Let's begin with the target, a DUF433 domain-containing protein from Acidobacteriota; the DUF label means a domain of unknown function, and the sequence here may be one domain of a longer protein. Here is the target: MVAMAELATTLPAPLKVWDDGTIRVGSSRVLLDLVVYHFKQGATAEQIQHSFPSLCLRDVYGSIFYYLEHTEEIETYLVERERQGDEMERQIRNDHGATILQKRLEERRAKQLG

The site is mostly helical. One end holds Asp33, Leu34, Tyr37 and His38, next to loops running through Ser27 to Leu31 and Phe52 to Leu55. A long helical face then carries Arg81, Glu82, Glu89 and Ile92, and leads on to Ile100, Leu101, Arg104, Leu105, Arg108 and Arg109. So greasy patches sit among charges of both signs.

The binder is a three-helix minibinder, and this is the starting sequence: SPDEIPYHKVYFIIKYDIRKLISYLKEQGVSEEEIKKKRKKMQKIAFKFLDEHSGEEYVSFSDFIKFQEKLIKVLD

Every verdict on binding here comes from computed interface scores, not from experiment, and the structures are modelled too. The template is always the best design so far, and at first that is the starting design.

The first variant is p.Lys15Arg + p.Glu69Asp. Predicted consequence: preserved binding, so the template stays. Lys15, on the binder's helix 1, forms a salt bridge with target Glu82; Arg15 keeps it and adds Asp86. On helix 3, Asp69 holds the salt bridge that Glu69 makes with target Arg104. Both swaps conserve charge, which probably explains the tie.

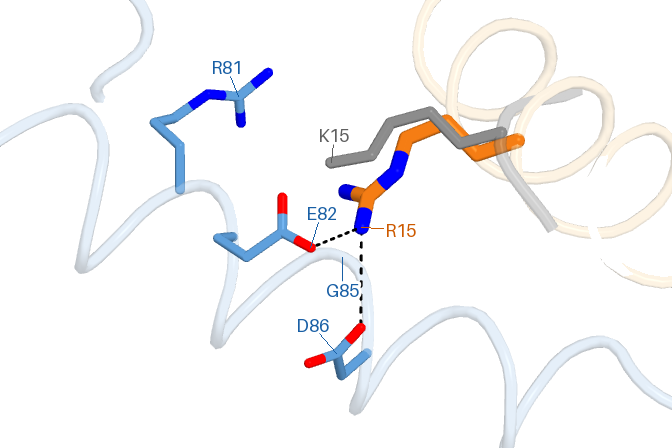
Close-up of p.Lys15Arg, with the old side chain in gray, the new one in orange and the target's Arg81, Glu82, Gly85 and Asp86 in blue. Each close-up shows one of several predicted models, with close polar atoms joined by dashes; a bond that most other predictions lack is treated as absent in the text.

Next comes p.Lys9Glu + p.Lys15Ala + p.Asp51Gly. One would expect this variant to bind more weakly than the template, which stays. In the template, Lys9 lies against target Met88, Lys15 pairs with Glu82, and Asp51 on helix 2 touches Phe52. The variant's modelled placement is unreliable, so its new contacts can't be read. Losing the positive charge opposite Glu82 may hurt, but the three mutations aren't separated.

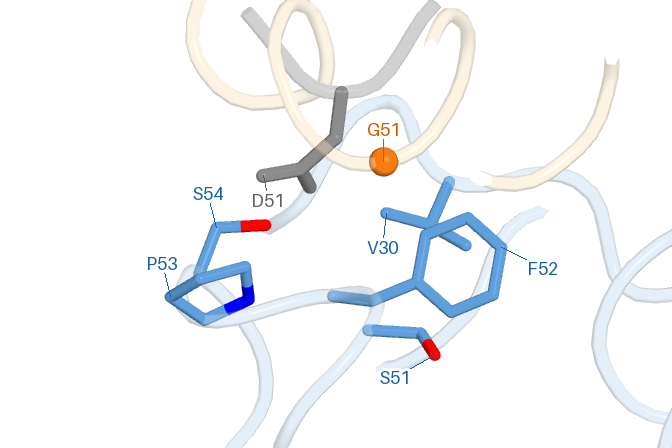
Close-up of p.Asp51Gly beside the target's Val30, Ser51, Phe52, Pro53 and Ser54.

Now p.Glu56Asn + p.Glu57Tyr + p.Glu69Ile. This variant is predicted to be a weaker binder than the template, and it is not carried forward. Glu56 and Glu57 sit in the loop before helix 3, near target Arg29: Glu57 rests against it, while Glu56 is only marginally in touch. Glu69 pairs with Arg104. All three mutations remove a negative charge near a target arginine, a plausible reason for the loss, though no trustworthy pose shows what replaces those contacts.

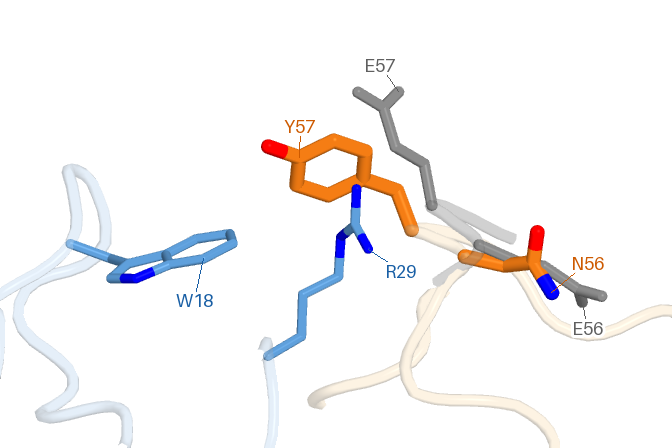
Close-up of p.Glu57Tyr and p.Glu56Asn, with the target's Trp18 and Arg29.

Then p.Leu21Thr + p.Gln43Glu + p.Phe47Ala. Predicted consequence: strengthened binding, and all three mutations enter the template. Leu21, on helix 1, packs against target Leu101 and Leu105, and Thr21 keeps only a faint touch there. On helix 2, Glu43 retains both the hydrogen bond and the packing that Gln43 has with Tyr37. Phe47 covers Leu34, Tyr37 and His38, whereas Ala47 sits against Ser51 and Phe52. Perhaps the smaller residue at 47 lets helix 2 settle differently, but the credit belongs to the trio.

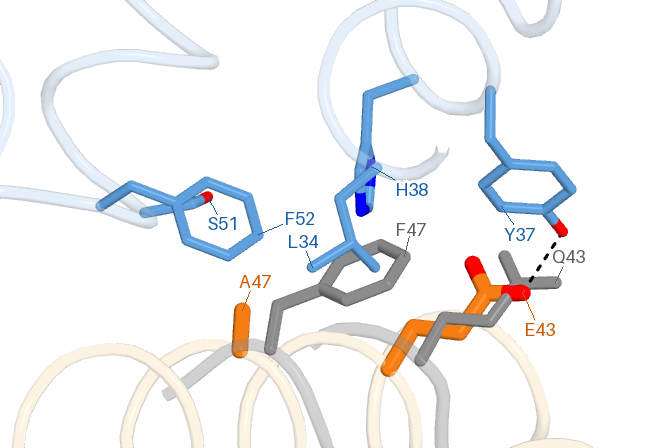
Close-up of p.Phe47Ala and p.Gln43Glu, with the target's Leu34, Tyr37, His38, Ser51 and Phe52.

On that new template, we try p.Lys15Met + p.Asp76Ser. One would expect this variant to bind the target more weakly, so the template holds. Lys15 gives up its salt bridge with Glu82, and Asp76, at the binder's C-terminal end, gives up its own with Arg108. Neither Met15 nor Ser76 finds a lasting contact. Two lost charge pairs are a likely cause, though we can't say which matters more.

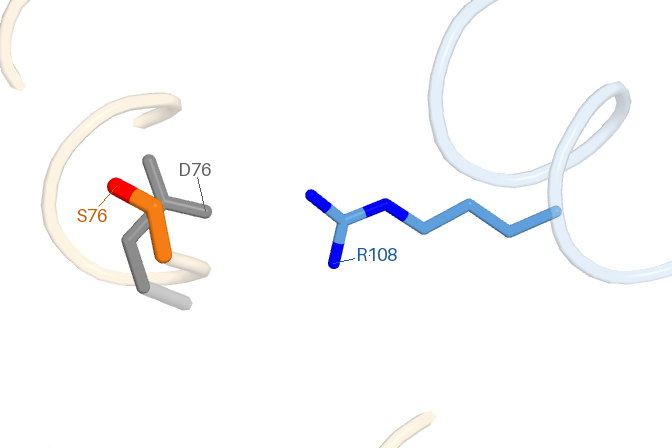
Close-up of p.Asp76Ser, with the target's Arg108.

A single mutation follows, p.Asp51Ser. The variant is predicted to be a weaker binder than the template, which is kept. In the current template, binder Asp51 touches target Phe52, Pro53 and Ser54, and hydrogen-bonds to Ser54 through both its backbone and its side chain. Binder Ser51 keeps Phe52 but shifts its hydrogen bond to the backbone of target Ser51. The shorter side chain probably reaches less of this loop.

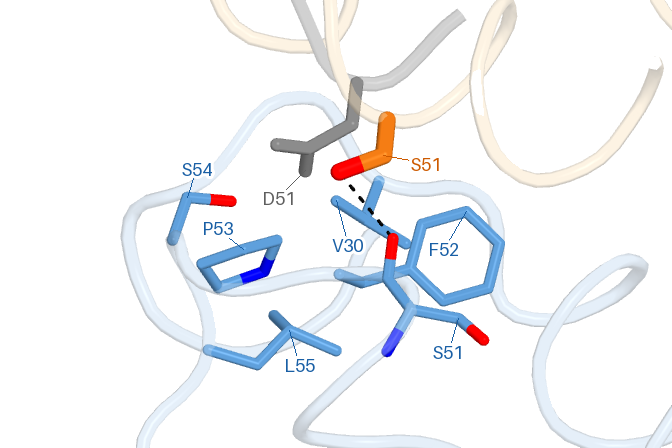
Close-up of p.Asp51Ser, with the target's Val30, Ser51, Phe52, Pro53, Ser54 and Leu55.

Next is p.Tyr24Trp + p.Glu27Trp + p.Ala47Lys. Predicted consequence: severely weakened binding, and the template is unchanged. Tyr24 and Glu27 share the far end of helix 1. Tyr24 lies across target Leu105, Arg108 and Arg109, and Glu27 forms a salt bridge with Arg109. Ala47 sits against Ser51 and Phe52. The model can't place this variant dependably. Tryptophan at 27 can't supply the lost negative charge, which may contribute, but the mutations arrive together.

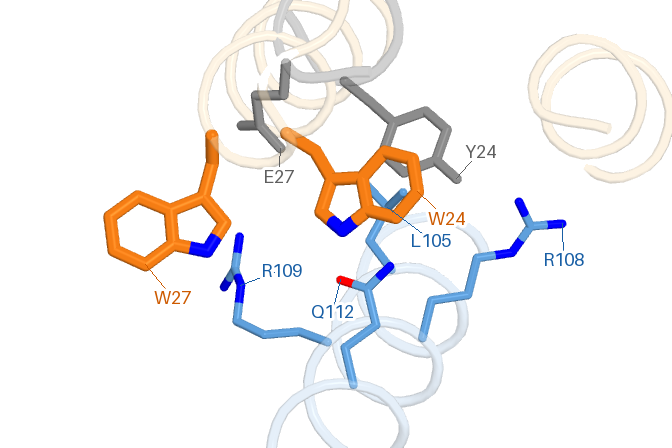
Close-up of p.Tyr24Trp and p.Glu27Trp, with the target's Leu105, Arg108, Arg109 and Gln112.

Now p.Gln68Leu, alone on helix 3. One would expect this variant to bind more weakly than the template, so glutamine stays. Both Gln68 and Leu68 pack against target Ile100, and nearby Phe61 even gains a contact with it. Elsewhere, Phe12 lets go of Arg81. The contacts at position 68 don't account for the loss.

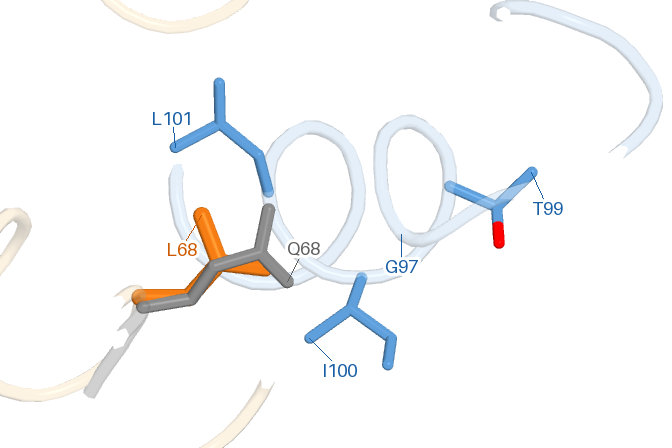
Close-up of p.Gln68Leu, with the target's Gly97, Thr99, Ile100 and Leu101.

Then p.Asp17Leu + p.Glu56Asp. This variant is predicted to be no different from the template in binding, and neither mutation is adopted. Asp17, on helix 1, hydrogen-bonds to target Thr99 and packs on Leu101; Leu17 keeps only the packing. Asp56 preserves the backbone hydrogen bond to Arg29. A greasy side chain beside Leu101 may make up for the lost polar contact.

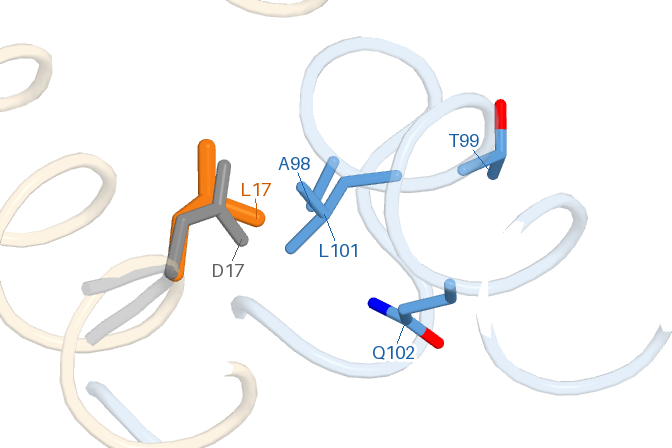
Close-up of p.Asp17Leu, with the target's Ala98, Thr99, Leu101 and Gln102.

Next, p.Tyr7Arg + p.Leu50Trp + p.Leu71Ile. Predicted consequence: much weaker binding, with the template left as it is. Tyr7, near the start of helix 1, stacks against target Arg29. Leu50 on helix 2 meets Leu34, and Leu71 on helix 3 meets Leu101. Arg7 would put like charge beside Arg29, a possible part of the problem, but there is no dependable pose to check and no way to divide the blame.

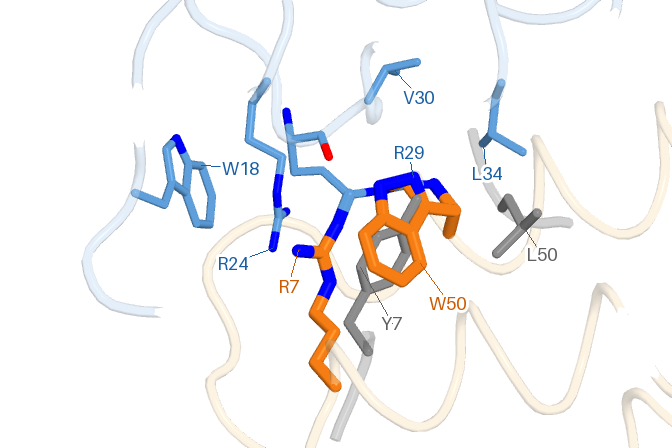
Close-up of p.Tyr7Arg and p.Leu50Trp, with the target's Trp18, Arg24, Arg29, Val30 and Leu34.

Another single mutation, p.Gln28Glu, sits at the end of helix 1. One would expect this variant to bind just as tightly as the template, which remains in place. Gln28 hydrogen-bonds to target Gln112; Glu28 instead forms a salt bridge with Arg109. One polar contact seems to stand in for another.

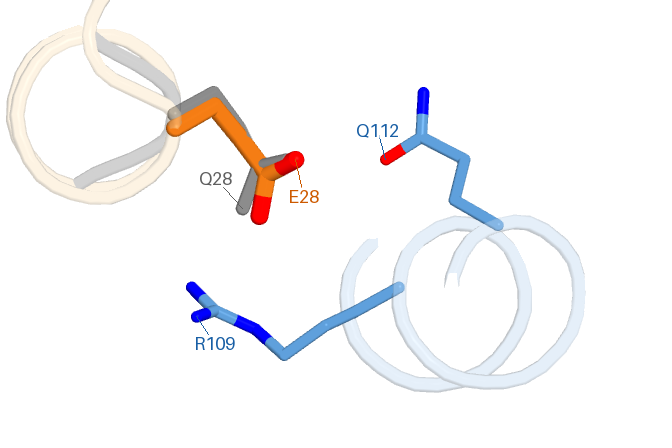
Close-up of p.Gln28Glu, with the target's Arg109 and Gln112.

Here is p.Asp17Asn + p.Lys20Gln + p.Asp51Ser. The variant is predicted to be a far weaker binder than the template, so nothing is carried over. Asp17 contacts Thr99 and Leu101, Lys20 pairs with Glu89 and lies on Gln102, and Asp51 holds the Phe52 to Ser54 loop. Gln20 has no charge to offer Glu89, which may matter, but the pose is too uncertain to show what happens.

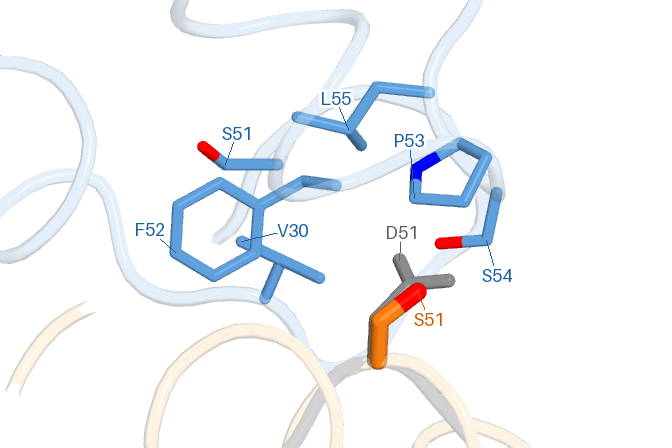
Close-up of p.Asp51Ser, the variant laid onto the earlier design's pose, with the target's Val30, Ser51, Phe52, Pro53, Ser54 and Leu55.

Now p.Asp17Gln + p.Thr21Leu + p.Glu43Gln. Predicted consequence: greatly weakened binding, and the template stands. Positions 21 and 43 return to their starting residues, while 17 becomes glutamine. In the template, Asp17 reaches Thr99 and Leu101, Thr21 grazes Leu101 and Leu105, and Glu43 engages Tyr37. With no settled pose for the variant, the contacts offer no explanation, nor do they single out a mutation.

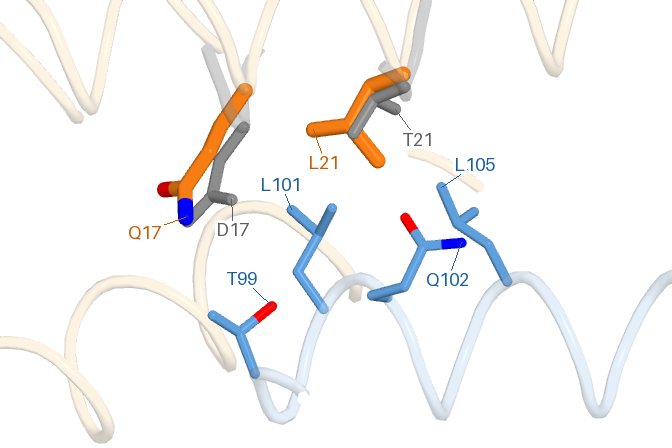
Close-up of p.Asp17Gln and p.Thr21Leu, with the target's Thr99, Leu101, Gln102 and Leu105.

Position 43 returns alone in p.Glu43Tyr. One would expect this variant to bind more weakly than the template, so Glu43 is retained. Tyr43 still packs on target Tyr37, but the hydrogen bond is gone. Packing alone is apparently a poorer match for Tyr37 than packing plus a polar contact.

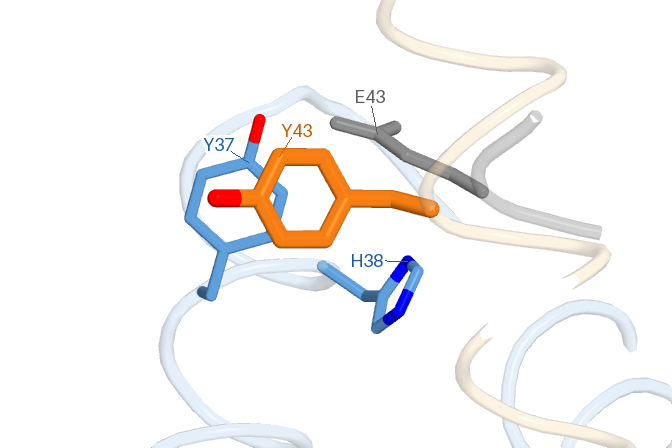
Close-up of p.Glu43Tyr, with the target's Tyr37 and His38.

Next, p.Tyr11Phe + p.Leu50Val + p.Asp51Asn. The variant is predicted to be a weaker binder than the template, which stays. Phe11, on helix 1, keeps Leu34 and trades Leu31 for Asp33 and Tyr37. Val50 loses steady contact with the target, and Asn51 only grazes target Ser51, where Asp51 gripped the Phe52 to Ser54 loop. That loosened hold on helix 2's side is a reasonable suspect, with the mutations still unseparated.

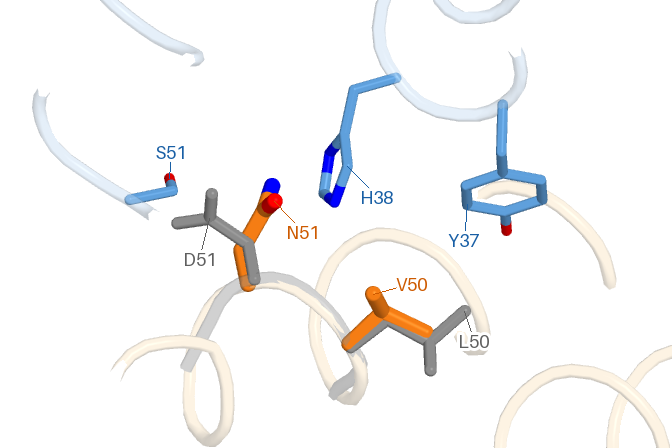
Close-up of p.Asp51Asn and p.Leu50Val, the old binder laid onto the new pose, with the target's Tyr37, His38 and Ser51.

Then p.Tyr11Lys + p.Lys48Asp. Predicted consequence: binding weakened by a wide margin, and the template is untouched. Tyr11 packs on target Leu31 and Leu34, while Lys48, on helix 2, has a marginal contact with Ser51. A charged lysine looks poorly suited to those leucines, though the variant's placement is unclear and Asp48 could share the blame.

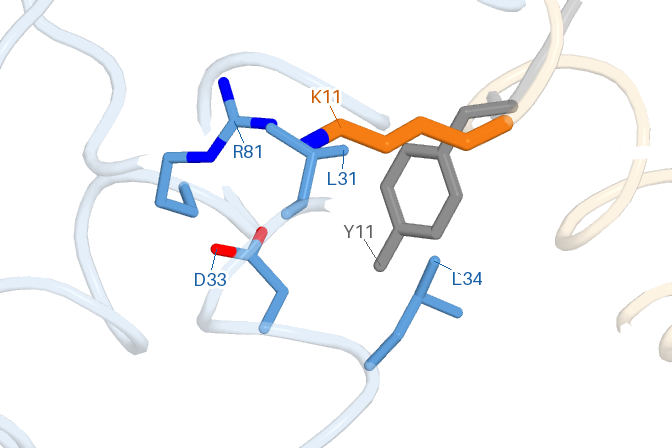
Close-up of p.Tyr11Lys, the variant laid onto the earlier design's pose, with the target's Leu31, Asp33, Leu34 and Arg81.

In the loop before helix 3, we have p.Gly55Gln. One would expect this variant to bind more tightly than the template, and Gln55 is carried forward. The residue's backbone hydrogen bond to target Arg29 is there both before and after, and Phe12 loses its contact with Arg81. Those changes don't explain the gain, though a polar side chain plausibly suits this polar stretch of the target.

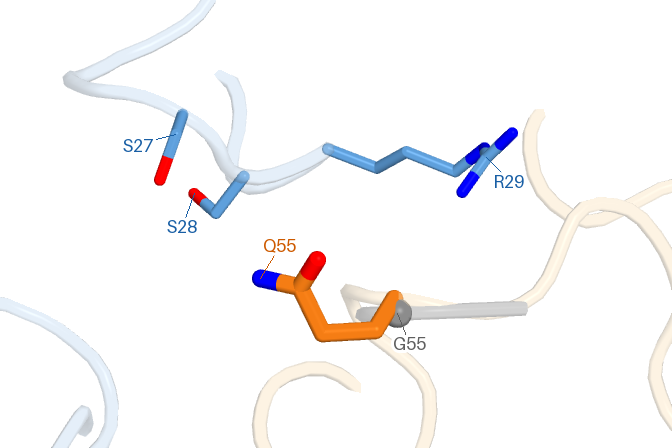
Close-up of p.Gly55Gln, with the target's Ser27, Ser28 and Arg29.

The same position now takes p.Gln55Met. This variant is predicted to be a weaker binder than the template, so glutamine remains. Met55 keeps the backbone hydrogen bond to Arg29 and even packs on target Ser28. The extra contact doesn't pay, perhaps because a greasy side chain is a poor partner for a serine-rich loop.

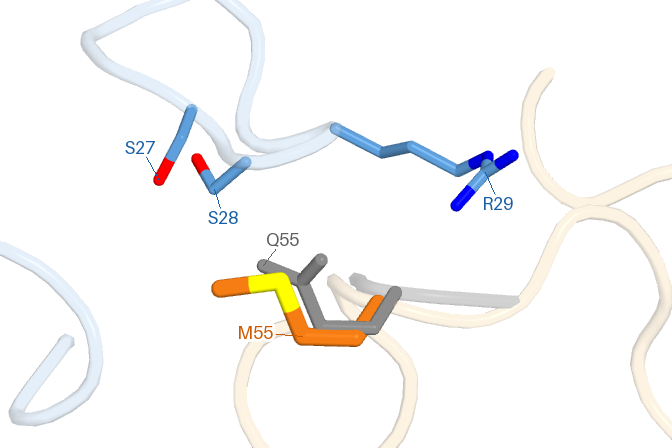
Close-up of p.Gln55Met, with the target's Ser27, Ser28 and Arg29.

On the Gln55 template comes p.Asp17Asn + p.Asp51Ser. Predicted consequence: strengthened binding, and both mutations are carried forward. Asn17 drops the hydrogen bond to Thr99 but keeps Leu101. Binder Ser51 still packs on Phe52 and hydrogen-bonds to target Ser54 through backbone and side chain alike. Elsewhere, Lys9 gains a salt bridge with Asp95, while Arg19 loses those with Glu82 and Asp86. Ser51 alone looked worse before Gln55 was present, so the gain may depend on Asn17, on Gln55, or on both.

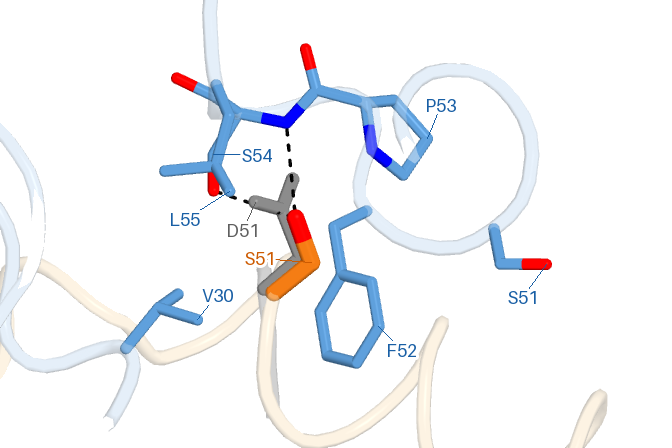
Close-up of p.Asp51Ser, with the target's Val30, Ser51, Phe52, Pro53, Ser54 and Leu55.

That last variant is the overall best, predicted to bind far more tightly than the starting design. It carries Asn17, Thr21, Glu43, Ala47, Ser51 and Gln55: SPDEIPYHKVYFIIKYNIRKTISYLKEQGVSEEEIKKKRKKMEKIAAKFLSEHSQEEYVSFSDFIKFQEKLIKVLD

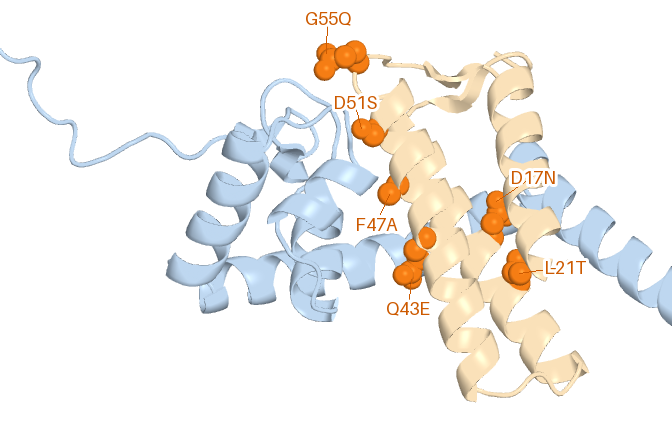
The whole final complex, target in pale blue and binder in pale orange, with the side chains that differ from the start shown as orange spheres.

So what does this target want from a binder? The predictions favor charges matched to its own. On helix 1, position 15 should be positive, facing Glu82: arginine does as well as lysine, while alanine and methionine appear only in weaker combinations. Acids suit positions 27, 69 and 76, opposite Arg109, Arg104 and Arg108, though their replacements were never tested alone.

Aromatic residues at 7, 11 and 24 cover Arg29, the Leu31 and Leu34 patch, and the Leu105 to Arg109 end. Arginine at 7 and lysine at 11 appear only in much weaker variants, again in company.

The clearest lessons come from single mutations. Position 55 favors glutamine over both glycine and methionine. Position 68 favors glutamine over leucine, and position 43 favors glutamate over tyrosine. Position 28 accepts glutamine or glutamate.

Other preferences depend on context. Alanine at 47 and threonine at 21 arrive in a successful trio, so their separate worth is unknown. At 51, serine is favored only alongside Asn17 and Gln55; alone, without them, it falls behind aspartate. What to avoid, then, is giving up a charge partner, or adding grease beside the polar loop, just to gain another contact.